How does a small helical protein grip a surface where aromatic rings sit among charged groups? This site on a DUF3601 domain-containing protein from Gammaproteobacteria posed that problem: rings favor nonpolar cover, while charges need water or a polar partner. All structures and binding effects here were computed, and confirming them would take experiments.

Target: MNDWLDKQDREYRHLKAGQSYRVARAFRDYDGQCHEEGETFEFLGANFVPYHDGLSLFVRREGHEEQIRLQLHPEEQQDIIEQLGAYLSPLS

Starting binder: MSERQRREREELREILKRAYEYYRRGLVRITRRNIDEAAEVFRREHPDAFTDEEYREIREAALAAI

The predicted pose of the binder on its target:
């Protein structure tokens, strides 16, 4: 059974599953979705897919589970990943 | 070895090389499962790129690096 939820890292960098965060600096993810300053979410976990150079952040926002996809190559979102603490700050 | 096979073999090496650079920089976590999944996806997409023995050697080298 290929359950990708079982592959999530419950901690990733400063993010811990069950904790809430605020977007402190706006950014666009790989799907083209804008995450505006002030947006909040609960972090659920992260997953890295080496074959695709892909990092997924799984979050819950307004009662819905969402995925924030960031690409490490060809360096489209690498700056966001490298400076993640500047983009996502703890609520508490 | 064909030019297609040569290109496919280089592609896997580059994928693994980039993954280790991210790992060394602390940007990602890499596990046995991540390595196994990358190899399985690559084998499915490029069945003639490497022999079974070569896949085992590549996976063993990757695991030894972490």

The 66-residue minibinder met the target with two helices and their connecting loop. Its A19, Y22, V28 and I30 gathered around target F48, while its I15, V41 and F42 lay against target Y51. Each variant made swaps in the running best binder, initially this one.

## Variant 1: V41E+E45D

In the second helix, V41 rested on target Y51 and E45 grazed it. For V41E+E45D, predicted binding was far higher, making this the running best. E41 kept the Y51 contact and hydrogen-bonded to target H52, while D45 hydrogen-bonded to Y51. Partnering these polar rings probably helped, though neither swap was tested alone.

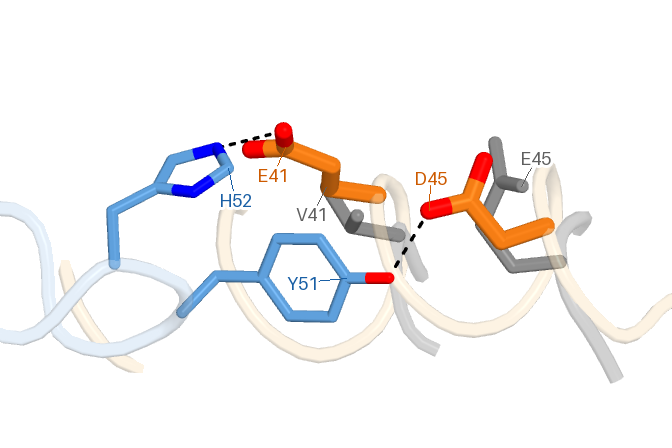
V41E+E45D beside target Y51 and H52, with old side chains gray, new ones orange and target residues blue. Dashes in these pictures mark polar contacts in a single prediction; the text counts only contacts that most of the models share.

## Variant 2: R29K+E41R

Loop residue R29 formed a salt bridge with target D9, and E41 touched target Y51 and H52. The binder with R29K+E41R roughly matched the running best in predicted binding and was not kept. K29 lost the bridge, but binder R33 picked it up. R41 still hydrogen-bonded to H52, suggesting that this bond mattered more than charge.

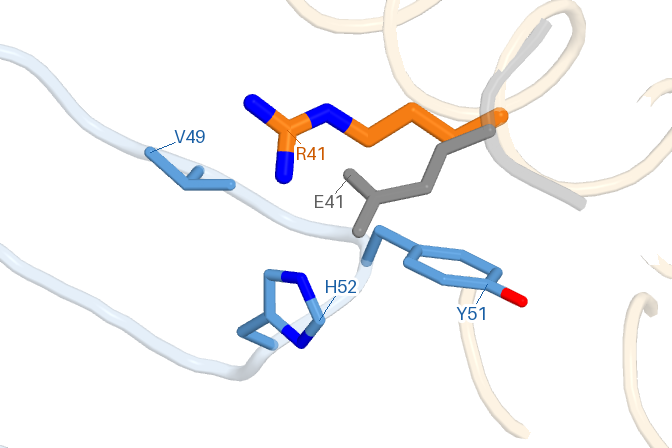
E41R beside target V49, Y51 and H52.

## Variant 3: A19E+F42W

First-helix A19 sat against target F48, and second-helix F42 against target Y51. Carrying A19E+F42W, the binder was expected to attach far less firmly. No reliable bound arrangement emerged. A charge beside F48 or crowding from tryptophan could have been responsible.

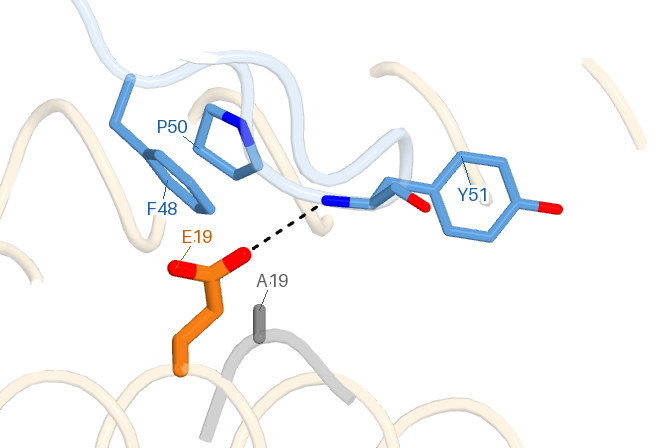
A19E near target F48, P50 and Y51.

## Variant 4: Y22K+F42L

First-helix Y22 touched target F48 and L72 and hydrogen-bonded to target D53, while F42 met target Y51. Where Y22K+F42L was made, computed affinity fell sharply, and the binder's placement became uncertain. Losing aromatic surface at either position may have weakened the packing.

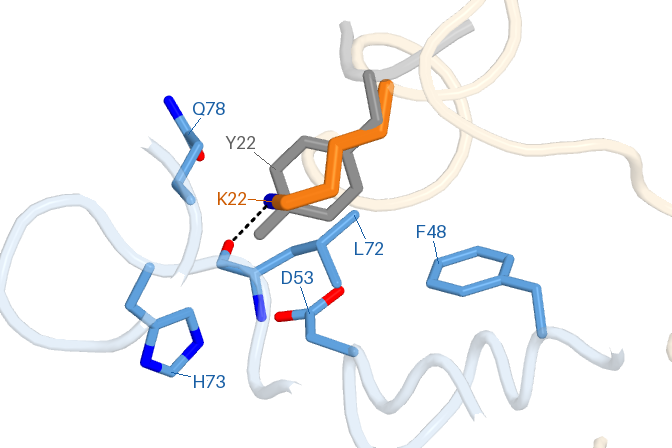
Y22K among target F48, D53, L72, H73 and Q78.

## Variant 5: I30V+A38M

Loop residue I30 leaned on target F48, and second-helix A38 on target P50. For I30V+A38M, modelled binding was higher, and both swaps were carried forward. V30 stayed on F48, M38 spanned target P50 and Y51, and binder D45 also settled against Y51. Methionine's longer, flexible chain plausibly filled space that alanine left open.

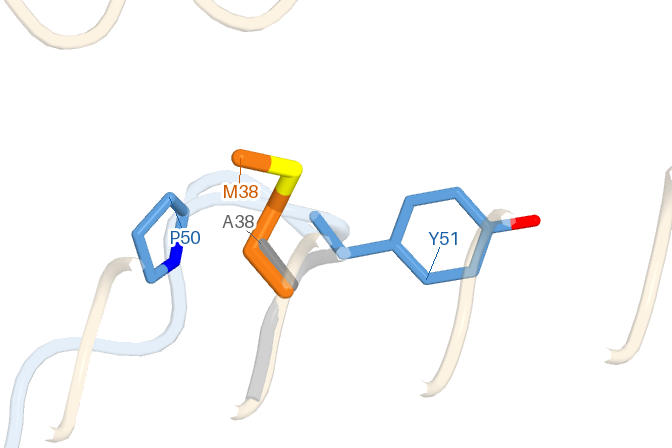
A38M beside target P50 and Y51.

## Variant 6: R33N+D45L

In the second helix, R33 brushed target Q8 and D45 hydrogen-bonded to target Y51. The binder with R33N+D45L was predicted to underperform the running best by a wide margin. Its contacts could not be assigned, but leucine's side chain cannot form hydrogen bonds, a possible cause.

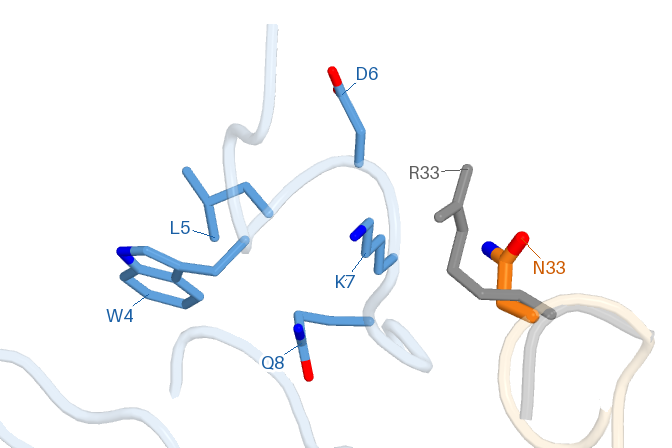
R33N near target W4, L5, D6, K7 and Q8.

## Variant 7: Y22N+F42L

Y22 lay across target F48, D53 and L72, and F42 against target Y51. Carrying Y22N+F42L, the binder was predicted to hold far less firmly, with no dependable docking geometry. Asparagine may have been too short to replace tyrosine, although F42L, shared with variant 4, could also explain both results.

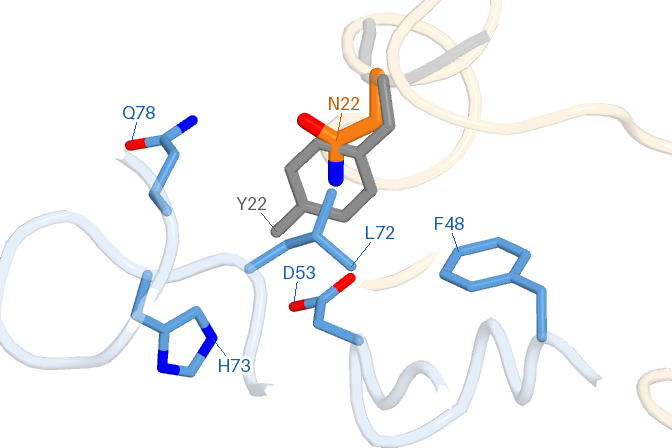
Y22N among target F48, D53, L72, H73 and Q78.

## Variant 8: I15Y+G26D

First-helix I15 touched target Y51, and loop residue G26 skimmed target R13. With I15Y+G26D in place, predicted affinity dropped steeply and the complex was poorly defined. Tyrosine might have crowded Y51, or the loop might have needed glycine's backbone freedom.

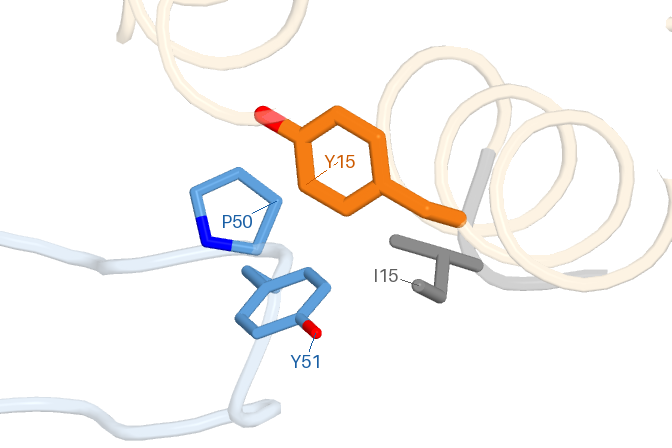
I15Y beside target P50 and Y51.

## Variant 9: I15L+V28M

I15 contacted target Y51, while V28 reached target F48 from the loop. For I15L+V28M, computed binding was far lower, and no trustworthy fit appeared. Both swaps preserved nonpolar character, so shape probably mattered at one or both positions.

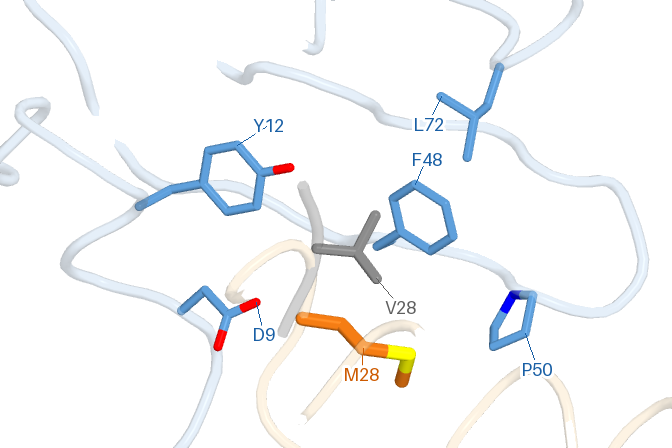
V28M among target D9, Y12, F48, P50 and L72.

## Variant 10: I15Y+R29S

I15 rested on target Y51, and R29 lightly touched target E11 and F48. The binder with I15Y+R29S fell far short of the running best in predicted binding. Its position was unresolved. Sharing I15Y with variant 8 cast suspicion on the bulky ring without isolating it.

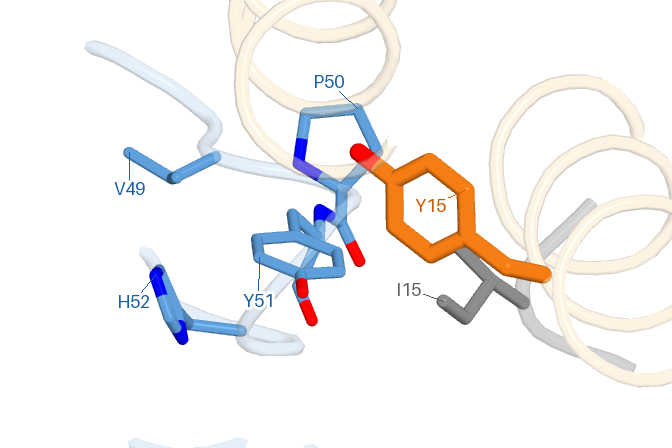
I15Y, laid onto the earlier design's pose, near target V49, P50, Y51 and H52.

## Variant 11: V30I+A39L

V30 touched target F48, whereas second-helix A39 had no lasting target contact. Carrying V30I+A39L, the binder was expected to attach more firmly and became the running best. The restored I30 met F48, L39 did not engage the target, and binder R29 lay against target D9. These contacts left the gain largely unexplained, though leucine may have supported the binder's own fold.

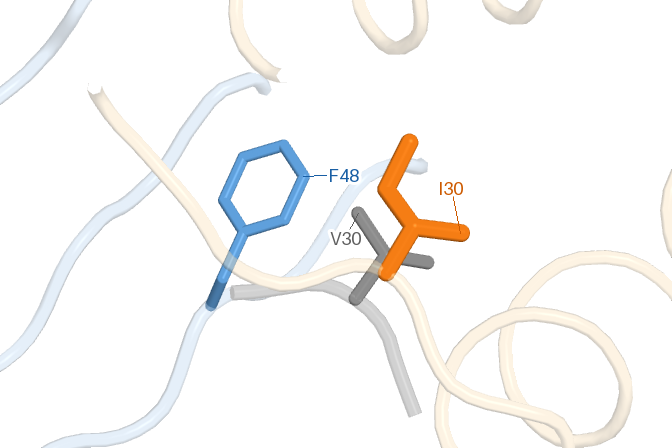
V30I beside target F48.

## Variant 12: E37F+F42D

Second-helix E37 grazed target K7, and F42 pressed on target Y51. Where E37F+F42D was made, modelled affinity slipped a long way. F37 found no steady target partner. D42 touched and hydrogen-bonded to Y51, but binder M38 lost its packing with target P50, as did D45 with Y51. The new bond may have been a poor trade for an aromatic ring.

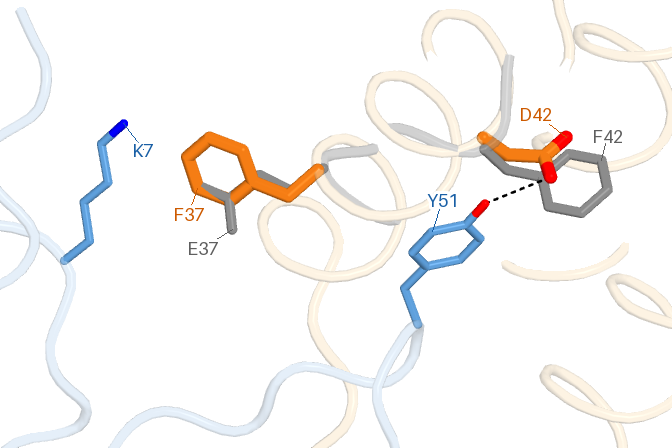
E37F+F42D with target K7 and Y51.

## Variant 13: R18G+E41A

First-helix R18 formed a salt bridge with target D53 and touched target H73, while E41 hydrogen-bonded to target H52. For R18G+E41A, predicted binding was much lower. Those contacts vanished, A41 touched only target Y51, and binder Y22 lost its D53 hydrogen bond and its packing with target F48. Missing polar links probably contributed, and glycine may have loosened the helix.

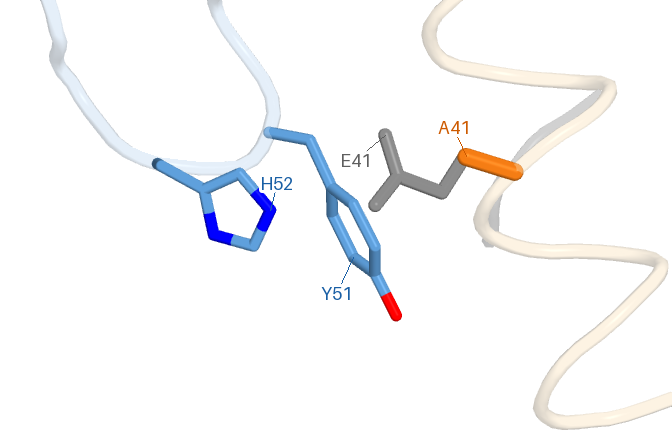
E41A beside target Y51 and H52.

## Variant 14: E41M+D45I

E41 and D45 hydrogen-bonded to target H52 and Y51, respectively. The binder with E41M+D45I was computed to trail the running best by far. M41 still touched both rings and I45 touched Y51, but the hydrogen bonds were gone, suggesting that nonpolar contact could not replace them.

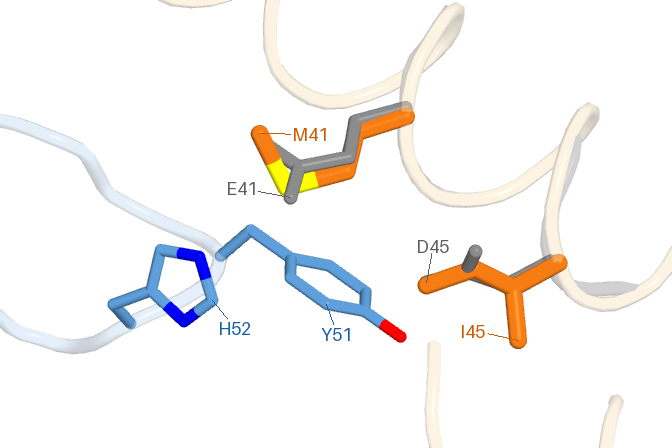
E41M+D45I beside target Y51 and H52.

## Variant 15: I15T+R33K

I15 lay on target Y51, and R33 now hydrogen-bonded to target N47 and the backbone of target K7. Carrying I15T+R33K, the binder was predicted to attach less firmly. T15 retained the Y51 contact, but K33 only brushed K7 and N47. Lysine perhaps lacked the reach of arginine's forked tip, and threonine offered less nonpolar surface.

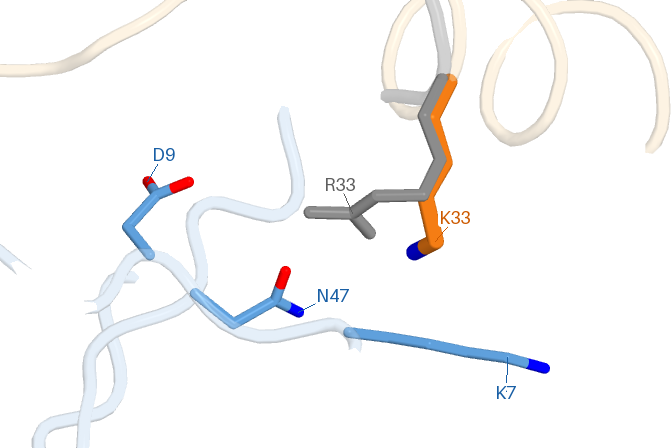
R33K near target K7, D9 and N47.

## Variant 16: L27I+E41D

Loop residue L27 touched target I81 and E82 and made a backbone hydrogen bond to target Y12, while E41 engaged target Y51 and H52. With L27I+E41D, expected affinity fell sharply. I27 lost I81 and D41 lost H52. Isoleucine's different branching and aspartate's shorter reach were both plausible causes.

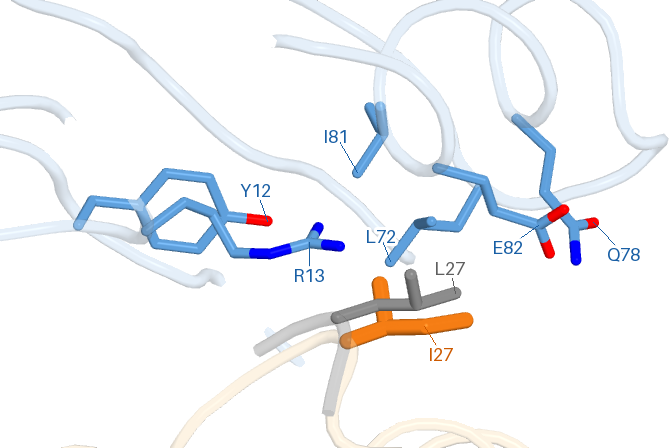
L27I among target Y12, R13, L72, Q78, I81 and E82.

## Variant 17: Y22T+D45M

Y22 contacted target F48, D53 and L72, and D45 hydrogen-bonded to target Y51. For Y22T+D45M, predicted binding was far lower, with no clear placement on the target. Threonine probably could not span tyrosine's partners, and methionine is a poor hydrogen-bonding substitute for aspartate.

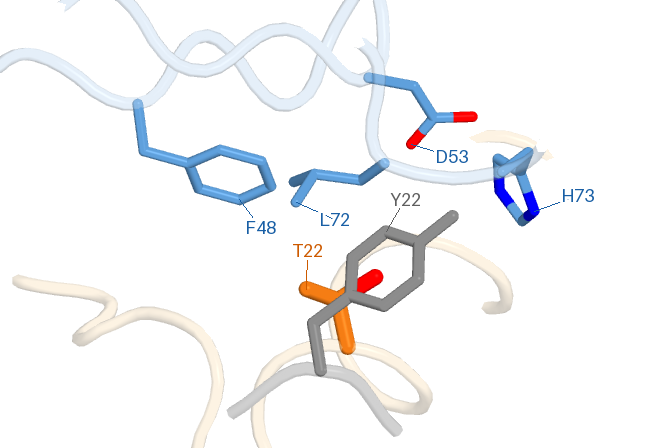
Y22T among target F48, D53, L72 and H73.

## What this target wants

Variant 11 was the overall best, differing from the start by A38M+A39L+V41E+E45D, with far stronger predicted binding.

Final binder: MSERQRREREELREILKRAYEYYRRGLVRITRRNIDEMLEEFRRDHPDAFTDEEYREIREAALAAI

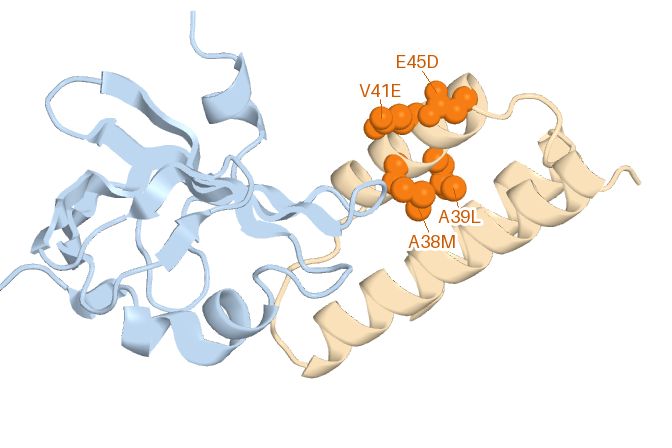
The final complex, with the target pale blue, the binder pale orange and side chains that differ from the start as orange spheres.

The predictions favored nonpolar cover for the target's rings, edged with polar partners. Around target F48, that meant the binder's small A19, branched V28 and I30, and aromatic Y22. Around target Y51, it meant branched I15, long M38 and aromatic F42, with D45 supplying a hydrogen bond. Binder position 41 suited a long polar side chain able to bond to target H52. Binder R18, R25 and R29 paired with target D53, E82 and D9, while binder L27, R33 and N34 added hydrogen bonds.

Because swaps came in pairs, individual preferences remained inferences. Still, the predictions argued against removing the binder's rings at 22 and 42, putting charge at 19, reshaping 15, or making 41 and 45 nonpolar.